The starting design is a 124-residue nanobody that sits against its target, a SpaA-like prealbumin fold domain-containing protein from Bacteroidota, mainly through CDR3. The structures and binding effects described here, however plausible, are computed and have not been measured.

Target: MRKAGFIFLIGLSLASFRTVQLFNTSLTITVRDEVGNTVAGASVKLFETEENYTKETNSIAEGTTDAKGVAKFKKLKPAAYFVLVKKDDKDNAGGGEKIGKLEEGKFNKVTIVIQ

Starting design: QVQLQESGGGLVQAGGSLRLSCTVSGRISSTDTMGWFRQAAGKGREFVAAMLWGIGSTYHTDSVKGRFTISKDSAKNTMYLQMNSLKPEDTAVYYCAHYGGNAFQTGESQVDNWGQGTQVTVSS

A model of the two together, with the target as the first chain:
């Protein structure tokens, strides 16, 4: 128990005064094809490093796009990521593979085009 | 340091056309993205269009698709937005935007550098 004043009331504490409350960083990815239609059922994987992306190993998050072509990811570090998107014989390789640093505590949005 | 300067805004009648230019001072990496956002009075900045600078792939938001076209002239280090079939609801301050990374990042908080904006007013 810390002495931040007492308390015990409670608890608030743990939270209120000694640590910065981190916001959950989230990312919404919309997948579109080269003519602009959204793509449902696309595999979406996030990687922390280019090496992991290239080897397709140790993804930190995975999802599939919904009927609106959207995959959502929560509780991400506010960092840059590499993204792999695949649907059938289309992918995003060679064009649009790196997402720039996510804004901490914000709702980040990215569109990935596959072909 | 990348600096962005928009031009080409103005007053135009509905149905008309304008071409916006964004001249870049400094170097844009082939792994960067350039784009256009707009801000109508009383609203936040919203994404309009973007281009992956090295590859040249583009993406336009649905409300402008087919009417607006983003393009570039690499020799002049300049990006354009051709706006056709303009509507009163296109009235806004248009901003040139630059960000690191080569995915279409459509949120304003992810933009690294902004231009100062150019007003587009579409009268009925």
């Amino acid at each position: 128990m810390r002495k931040a004043g007492f308390i015990f009331l409670i608890g608030l504490s743990l939270a209120s005064f000694r640590t910065v409350q981190l916001f959950n960083t989230s990312l919404t990815i919309t997948v579109r094809d080269e003519v602009g239609n959204t793509v449902a059922g696309a595999s979406v994987k996030l990687f922390e490093t280019e090496e992991n992306y290239t080897k397709e190993t140790n993804s930190i998050a995975e999802g599939t796009t919904d009927a609106k072509g959207v995959a959502k990811f929560k509780k991400l570090k506010p960092a840059a990521y590499f993204v792999l998107v695949k649907k059938d014989d289309k992918d995003n390789a060679g064009g649009g593979e790196k997402i720039g640093k996510l804004e901490e505590g914000k709702f980040n949005k990215v569109t990935i085009v596959i072909q | 340091q990348v600096q962005l300067q928009e031009s080409g805004g103005g007053l135009v009648q509905a149905g008309g056309s304008l071409r916006l230019s964004c001249t870049v001072s400094g170097r844009i990496s082939s792994t960067d993205t350039m784009g256009w956002f707009r801000q109508a009075a009383g609203k936040g900045r919203e994404f309009v269009a973007a281009m992956l600078w090295g590859i040249g792939s583009t993406y336009h938001t649905d409300s402008v698709k087919g009417r607006f076209t983003i393009s570039k002239d690499s020799a002049k280090n300049t990006m354009y937005l051709q706006m056709n079939s303009l509507k009163p609801e296109d009235t806004a301050v248009y901003y040139c935007a630059h960000y690191g990374g080569n995915a279409f990042q459509t949120g304003e908080s992810q933009v690294d550098n902004w231009g100062q904006g150019t007003q587009v007013t579409v009268s009925s």

Numbering is sequential along each chain. Binder N102 and A103 hydrogen bond to the backbone of a glycine-rich target loop (G94 to E103), and binder Q105 bonds to its G100 and packs on I99. Binder F104 and T106 pair backbone to backbone with T111 and K109 of the adjoining target strand. Outside CDR3, binder I55 rests on target G95, while Y59 and D62 engage target R32.

With N102→D + A103→M, the binder is predicted to bind less readily. The original pair holds the backbone of target G96 to K98, whereas the variant has no reliable pose. Added charge or added bulk could be responsible, and the starting design remains the incumbent.

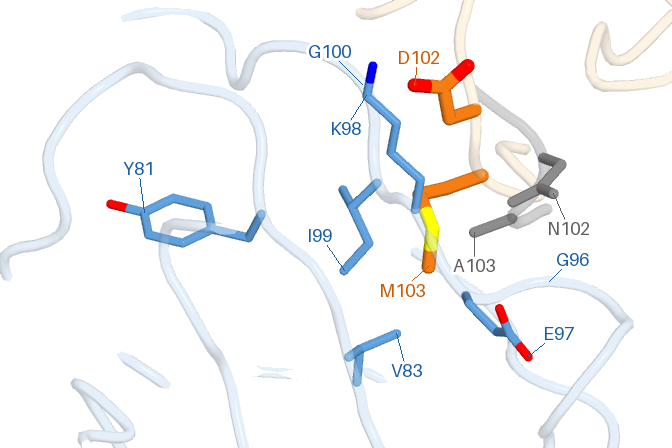
N102→D + A103→M laid onto the earlier pose near target G96 to I99, with old side chains gray, new ones orange and target residues blue. Throughout, dashed lines are the polar contacts of just the one model drawn; the text counts only contacts that most of the models share.

Once L52→Q + Q110→A is introduced, the predicted interaction strengthens greatly. Binder position 52, in CDR2, only grazes target G95 and G96 with either side chain, and position 110, in CDR3, gives up its packing on target N108. These contacts do not explain the gain, and neither swap can be credited alone. Both are carried forward.

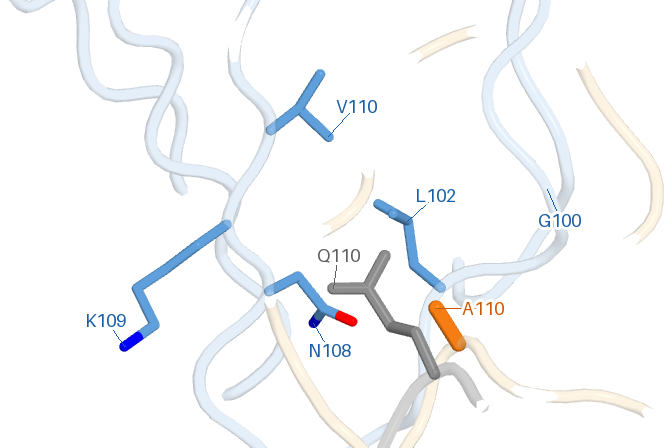
Q110→A near target G100 and N108.

Predicted binding by the N102→Y variant trails the incumbent's by far. The binder's asparagine packs on target G96 and bonds to the backbone of E97 and K98; with tyrosine, no convincing complex forms. A large ring probably cannot replace a compact amide so close to the main chain.

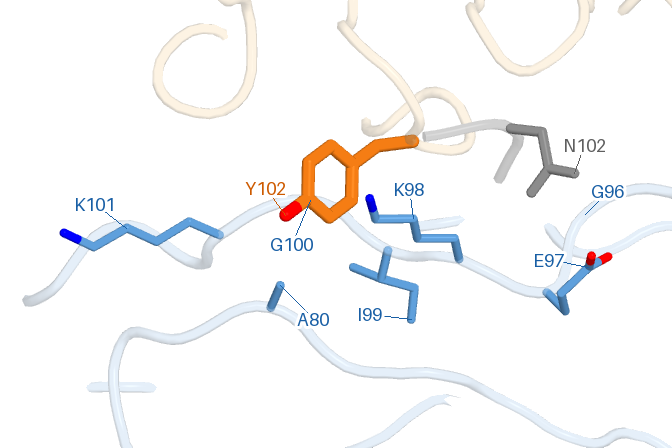
N102→Y laid onto the earlier pose beside target G96 to K98.

For modelled binding, Y59→W is detrimental. This CDR2 tyrosine hydrogen bonds to target R32 and packs on R32 and T111, but tryptophan, larger and lacking the hydroxyl, only brushes them. The pose shifts and binder D62 loses its salt bridge to R32. New CDR3 contacts with target G100 and E103 apparently do not compensate.

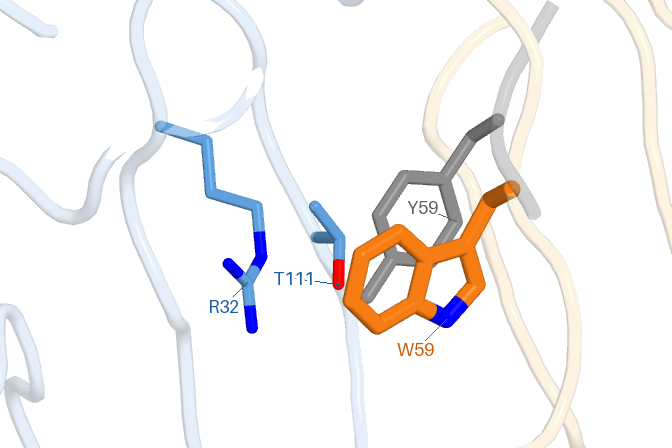
Y59→W with target R32 and T111.

A103→M on its own sharply weakens predicted affinity. The binder's alanine pairs with the backbone of target K98 and packs on I99, while methionine leaves the placement uncertain. Its long, nonpolar chain may fit poorly between the target's loop and strand.

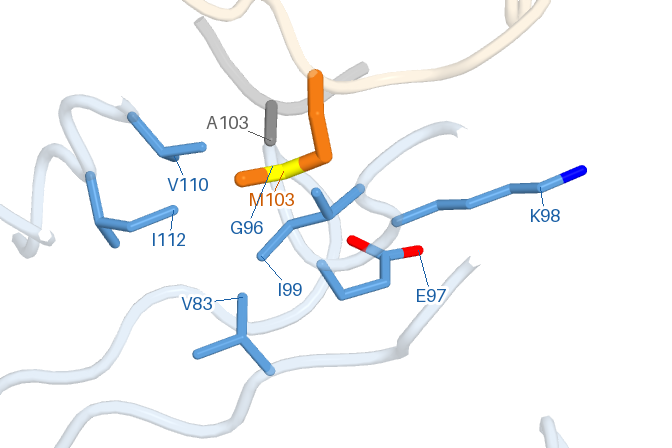
A103→M laid onto the earlier pose among target K98, I99 and V110.

Set against the incumbent, the A103→S variant is far inferior in computed binding. No dependable pose replaces the one in which alanine meets target K98 and I99. Serine adds only a hydroxyl, so bulk alone cannot explain this position; the hydroxyl may lack a partner within reach.

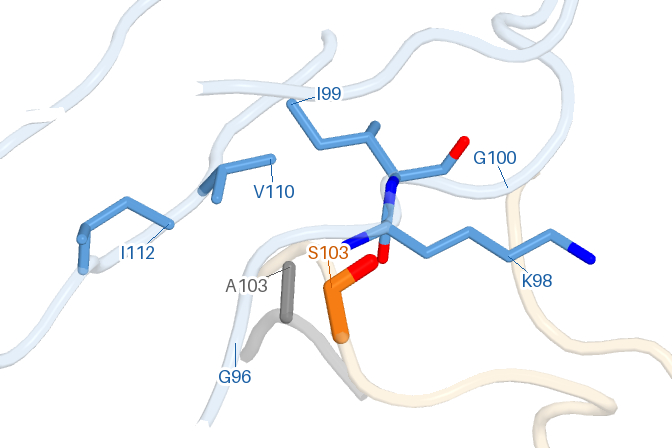
A103→S laid onto the earlier pose near target K98 and I99.

With I55→G + N102→F, the binder is expected to bind much less readily. Binder I55 has only marginal contact with target G94 and G95, whereas N102 bonds to the loop backbone. The variant has no settled pose, and this pairing cannot separate the two effects.

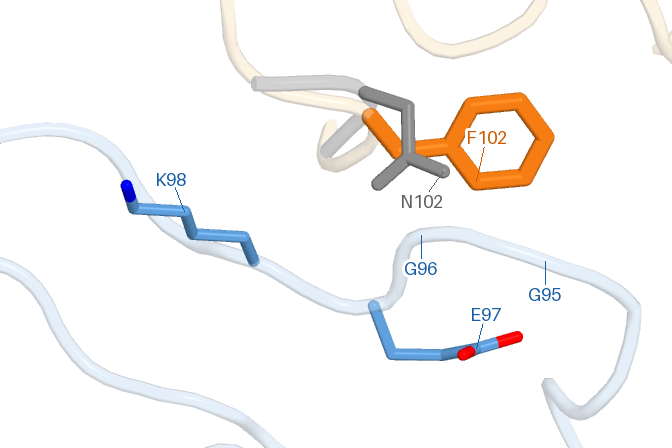
N102→F, from the I55→G + N102→F variant, near target G95 to K98.

Once N102→F is introduced alone, the modelled interaction weakens greatly. The pose is again unreliable, so this swap suffices without the glycine. Phenylalanine has no side-chain group to make conventional hydrogen bonds with the backbone of target E97 and K98, and it shares tyrosine's bulk.

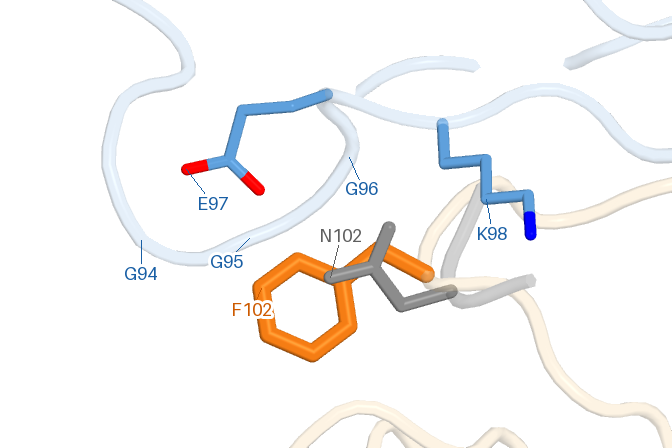
N102→F beside target G94 to K98.

Predicted binding by the A103→P variant falls far short of the incumbent's. Alanine's backbone bond to target K98 gives way to an ill-defined complex. Proline lacks a backbone NH and constrains the chain, either of which could disturb that pairing.

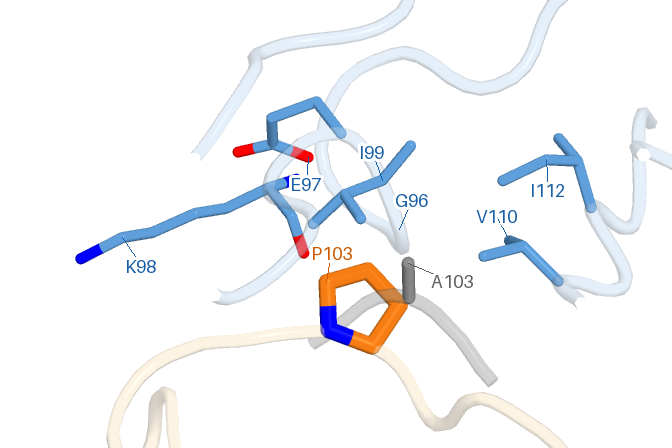
A103→P laid onto the earlier pose near target K98 and I99.

For predicted binding, F104→I + S109→R is strongly detrimental. Binder F104 lies across target T111 and V113, and S109 packs on target E103. Arginine might seem to suit that glutamate, yet the variant finds no credible pose. Either the lost ring or the long new side chain could be the cause.

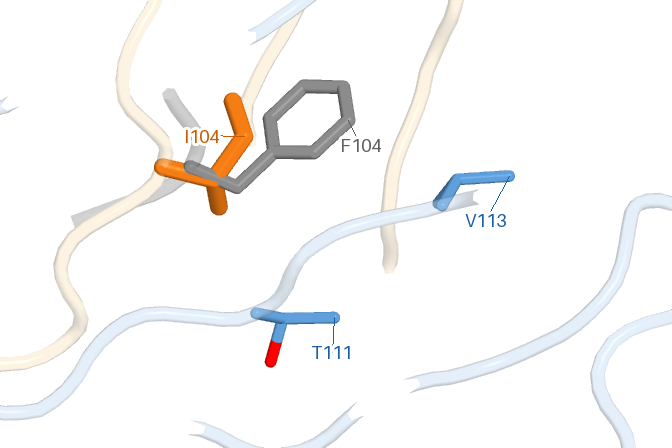
F104→I laid onto the earlier pose with target T111 and V113.

I55→T improves predicted affinity and is carried forward. In CDR2, isoleucine skims target G94 and G95, and threonine skims only G94. The contacts offer no clear reason, although a smaller, polar side chain may suit this edge of the interface.

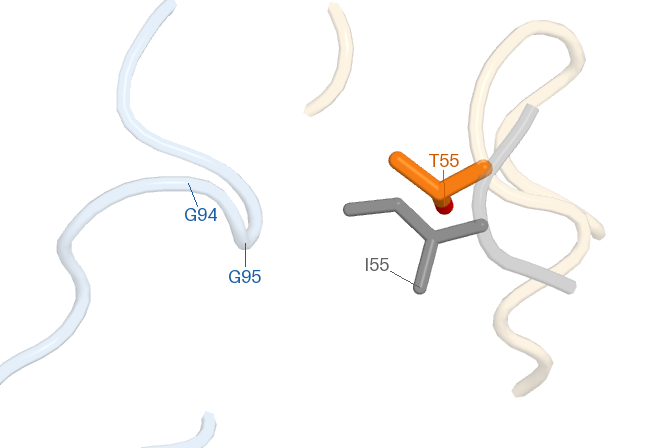
I55→T near target G94 and G95.

Compared with the incumbent, the Q105→D variant is far inferior in modelled binding. The binder's glutamine packs on target I99 and V110 and bonds to the backbone of G100; aspartate yields no trustworthy pose. It is shorter, cannot donate a side-chain hydrogen bond, and would bring charge beside nonpolar residues.

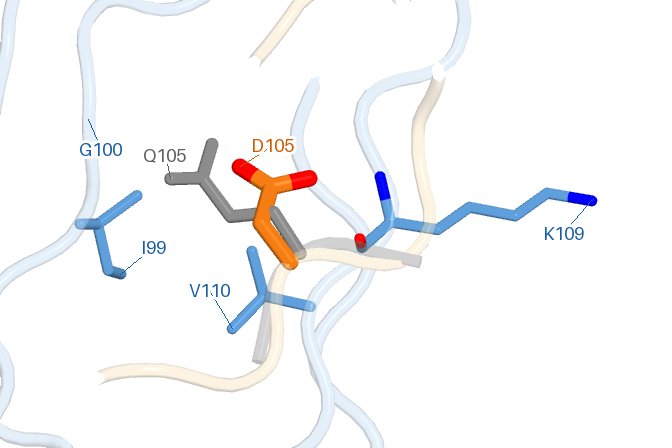
Q105→D near target I99, G100 and V110.

With A103→N, the binder is predicted to bind more readily, and this variant becomes the incumbent. Where alanine met target K98 and I99, asparagine bonds to the backbone of G96 and K98 and packs on G96, V110 and I112. Its amide plausibly supplies bonds that methionine, serine and proline could not, though those were tried before I55→T. The pose also shifts: binder Y59 leaves target R32 and T111, binder T31 in CDR1 packs on target G95, and binder Y99 in CDR3 bonds to the backbone of target K98 and G100.

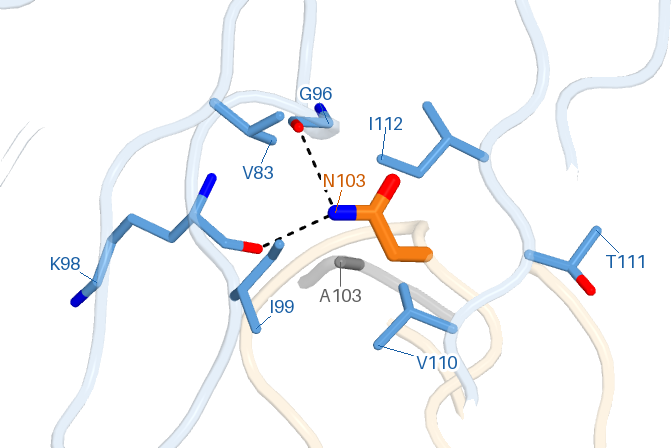
A103→N among target G96, K98, V110 and I112.

Once Q52→S is introduced, the computed interaction weakens markedly. The binder's glutamine only grazes target V113, and serine makes no lasting contact. The pose moves, gaining packing on target T111 and V113 but losing the bonds from binder Y99 and N102's bond to target G94. Q52 may therefore matter indirectly, by supporting CDR3.

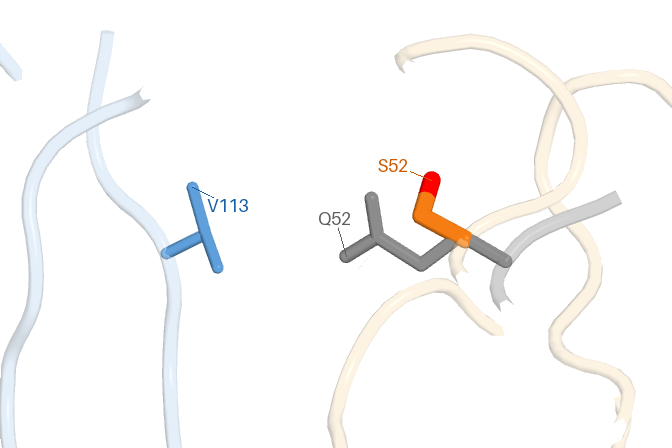
Q52→S near target V113.

Modelled binding by the E108→D variant lags far behind the incumbent's. Binder E108 makes a backbone hydrogen bond with target E103 despite their like charges, and aspartate keeps the repulsion without the bond. Binder S109 trades its backbone bond to E103 and its packing on target K101 for a bond to the K101 backbone, and T31 leaves G95. The shorter side chain may unsettle this end of CDR3.

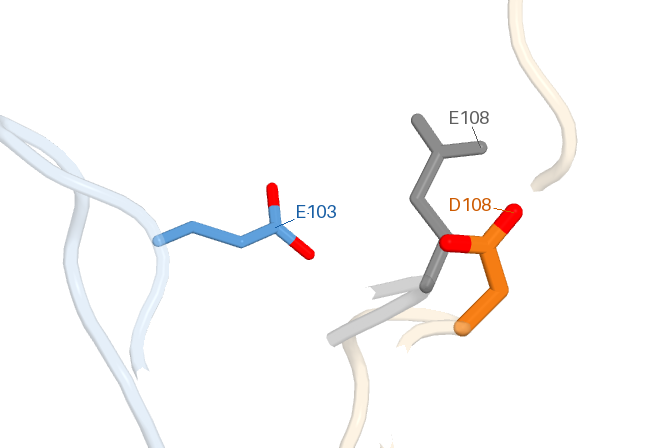
E108→D beside target E103.

For expected binding, T106→E is highly detrimental. The glutamate keeps threonine's backbone pairing with target K109 and adds packing and a salt bridge there, while binder Y59 regains contact with target R32. However, binder T31 and Y99 lose their hold on the target loop, which seems to cost more than the new contacts return.

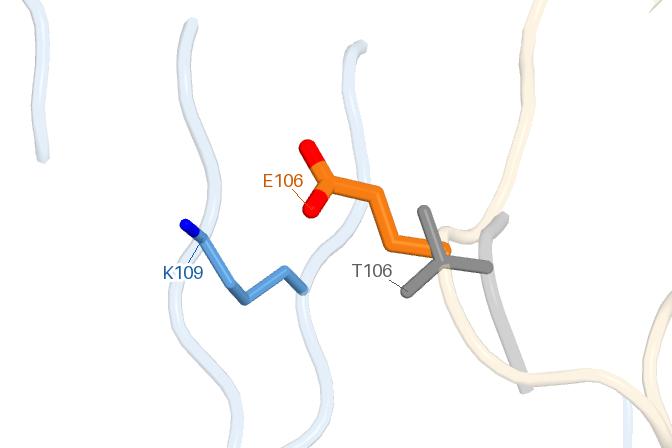
T106→E with target K109.

G107→N + S109→Q severely weakens predicted affinity. Binder G107 lies just within reach of target E103, and S109 hydrogen bonds to E103 and packs on K101. With both enlarged, no secure pose emerges. Crowding or the loss of glycine's flexibility could be responsible, but the swaps are not separated.

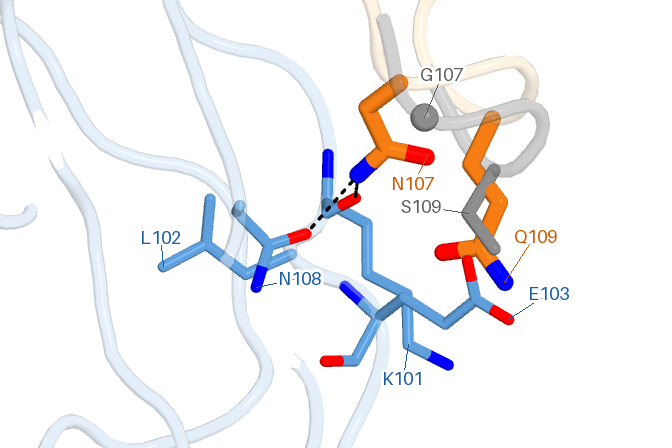
G107→N + S109→Q near target K101 to E103.

The best design overall carries L52→Q + I55→T + A103→N + Q110→A. It has a confidently modelled interface and is predicted to bind far better than the start.

Final design: QVQLQESGGGLVQAGGSLRLSCTVSGRISSTDTMGWFRQAAGKGREFVAAMQWGTGSTYHTDSVKGRFTISKDSAKNTMYLQMNSLKPEDTAVYYCAHYGGNNFQTGESAVDNWGQGTQVTVSS

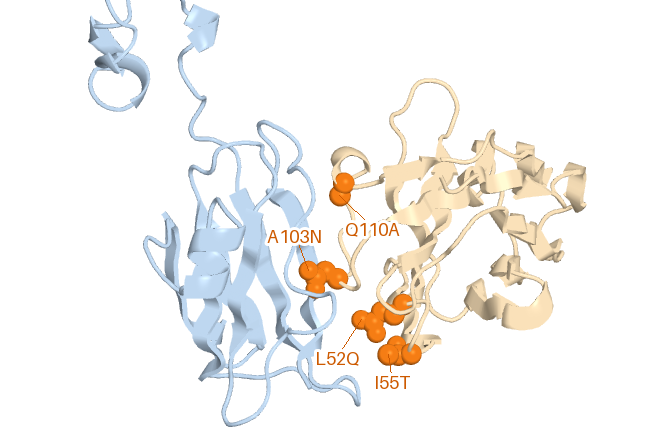
The final complex, with the target pale blue, the binder pale orange and side chains that differ from the start as orange spheres.

The predictions favor a binder whose CDR3 hydrogen bonds to the exposed backbone of the target's glycine-rich loop while pairing with the neighboring strand. Amide side chains suit the loop: binder N102 at target G94 to G96, N103 at G96 and K98, and Q105 at G100, joined by Y99 at K98 and G100. Binder F104 and T106 pair with target T111 and K109, and E108 and S109 hold target E103. The preferred design keeps small residues at binder positions 107, 109 and 110, with glutamine at 52, threonine at 55 and tyrosine at 59, although Y59 was tested only before the pose moved it off the target.

The predictions disfavor aromatic rings at binder position 102, methionine, serine or proline at 103, aspartate at 105 or 108, and serine at 52. They also argue against glutamate at 106, where a new salt bridge comes with a poorer hold on the target's loop backbone.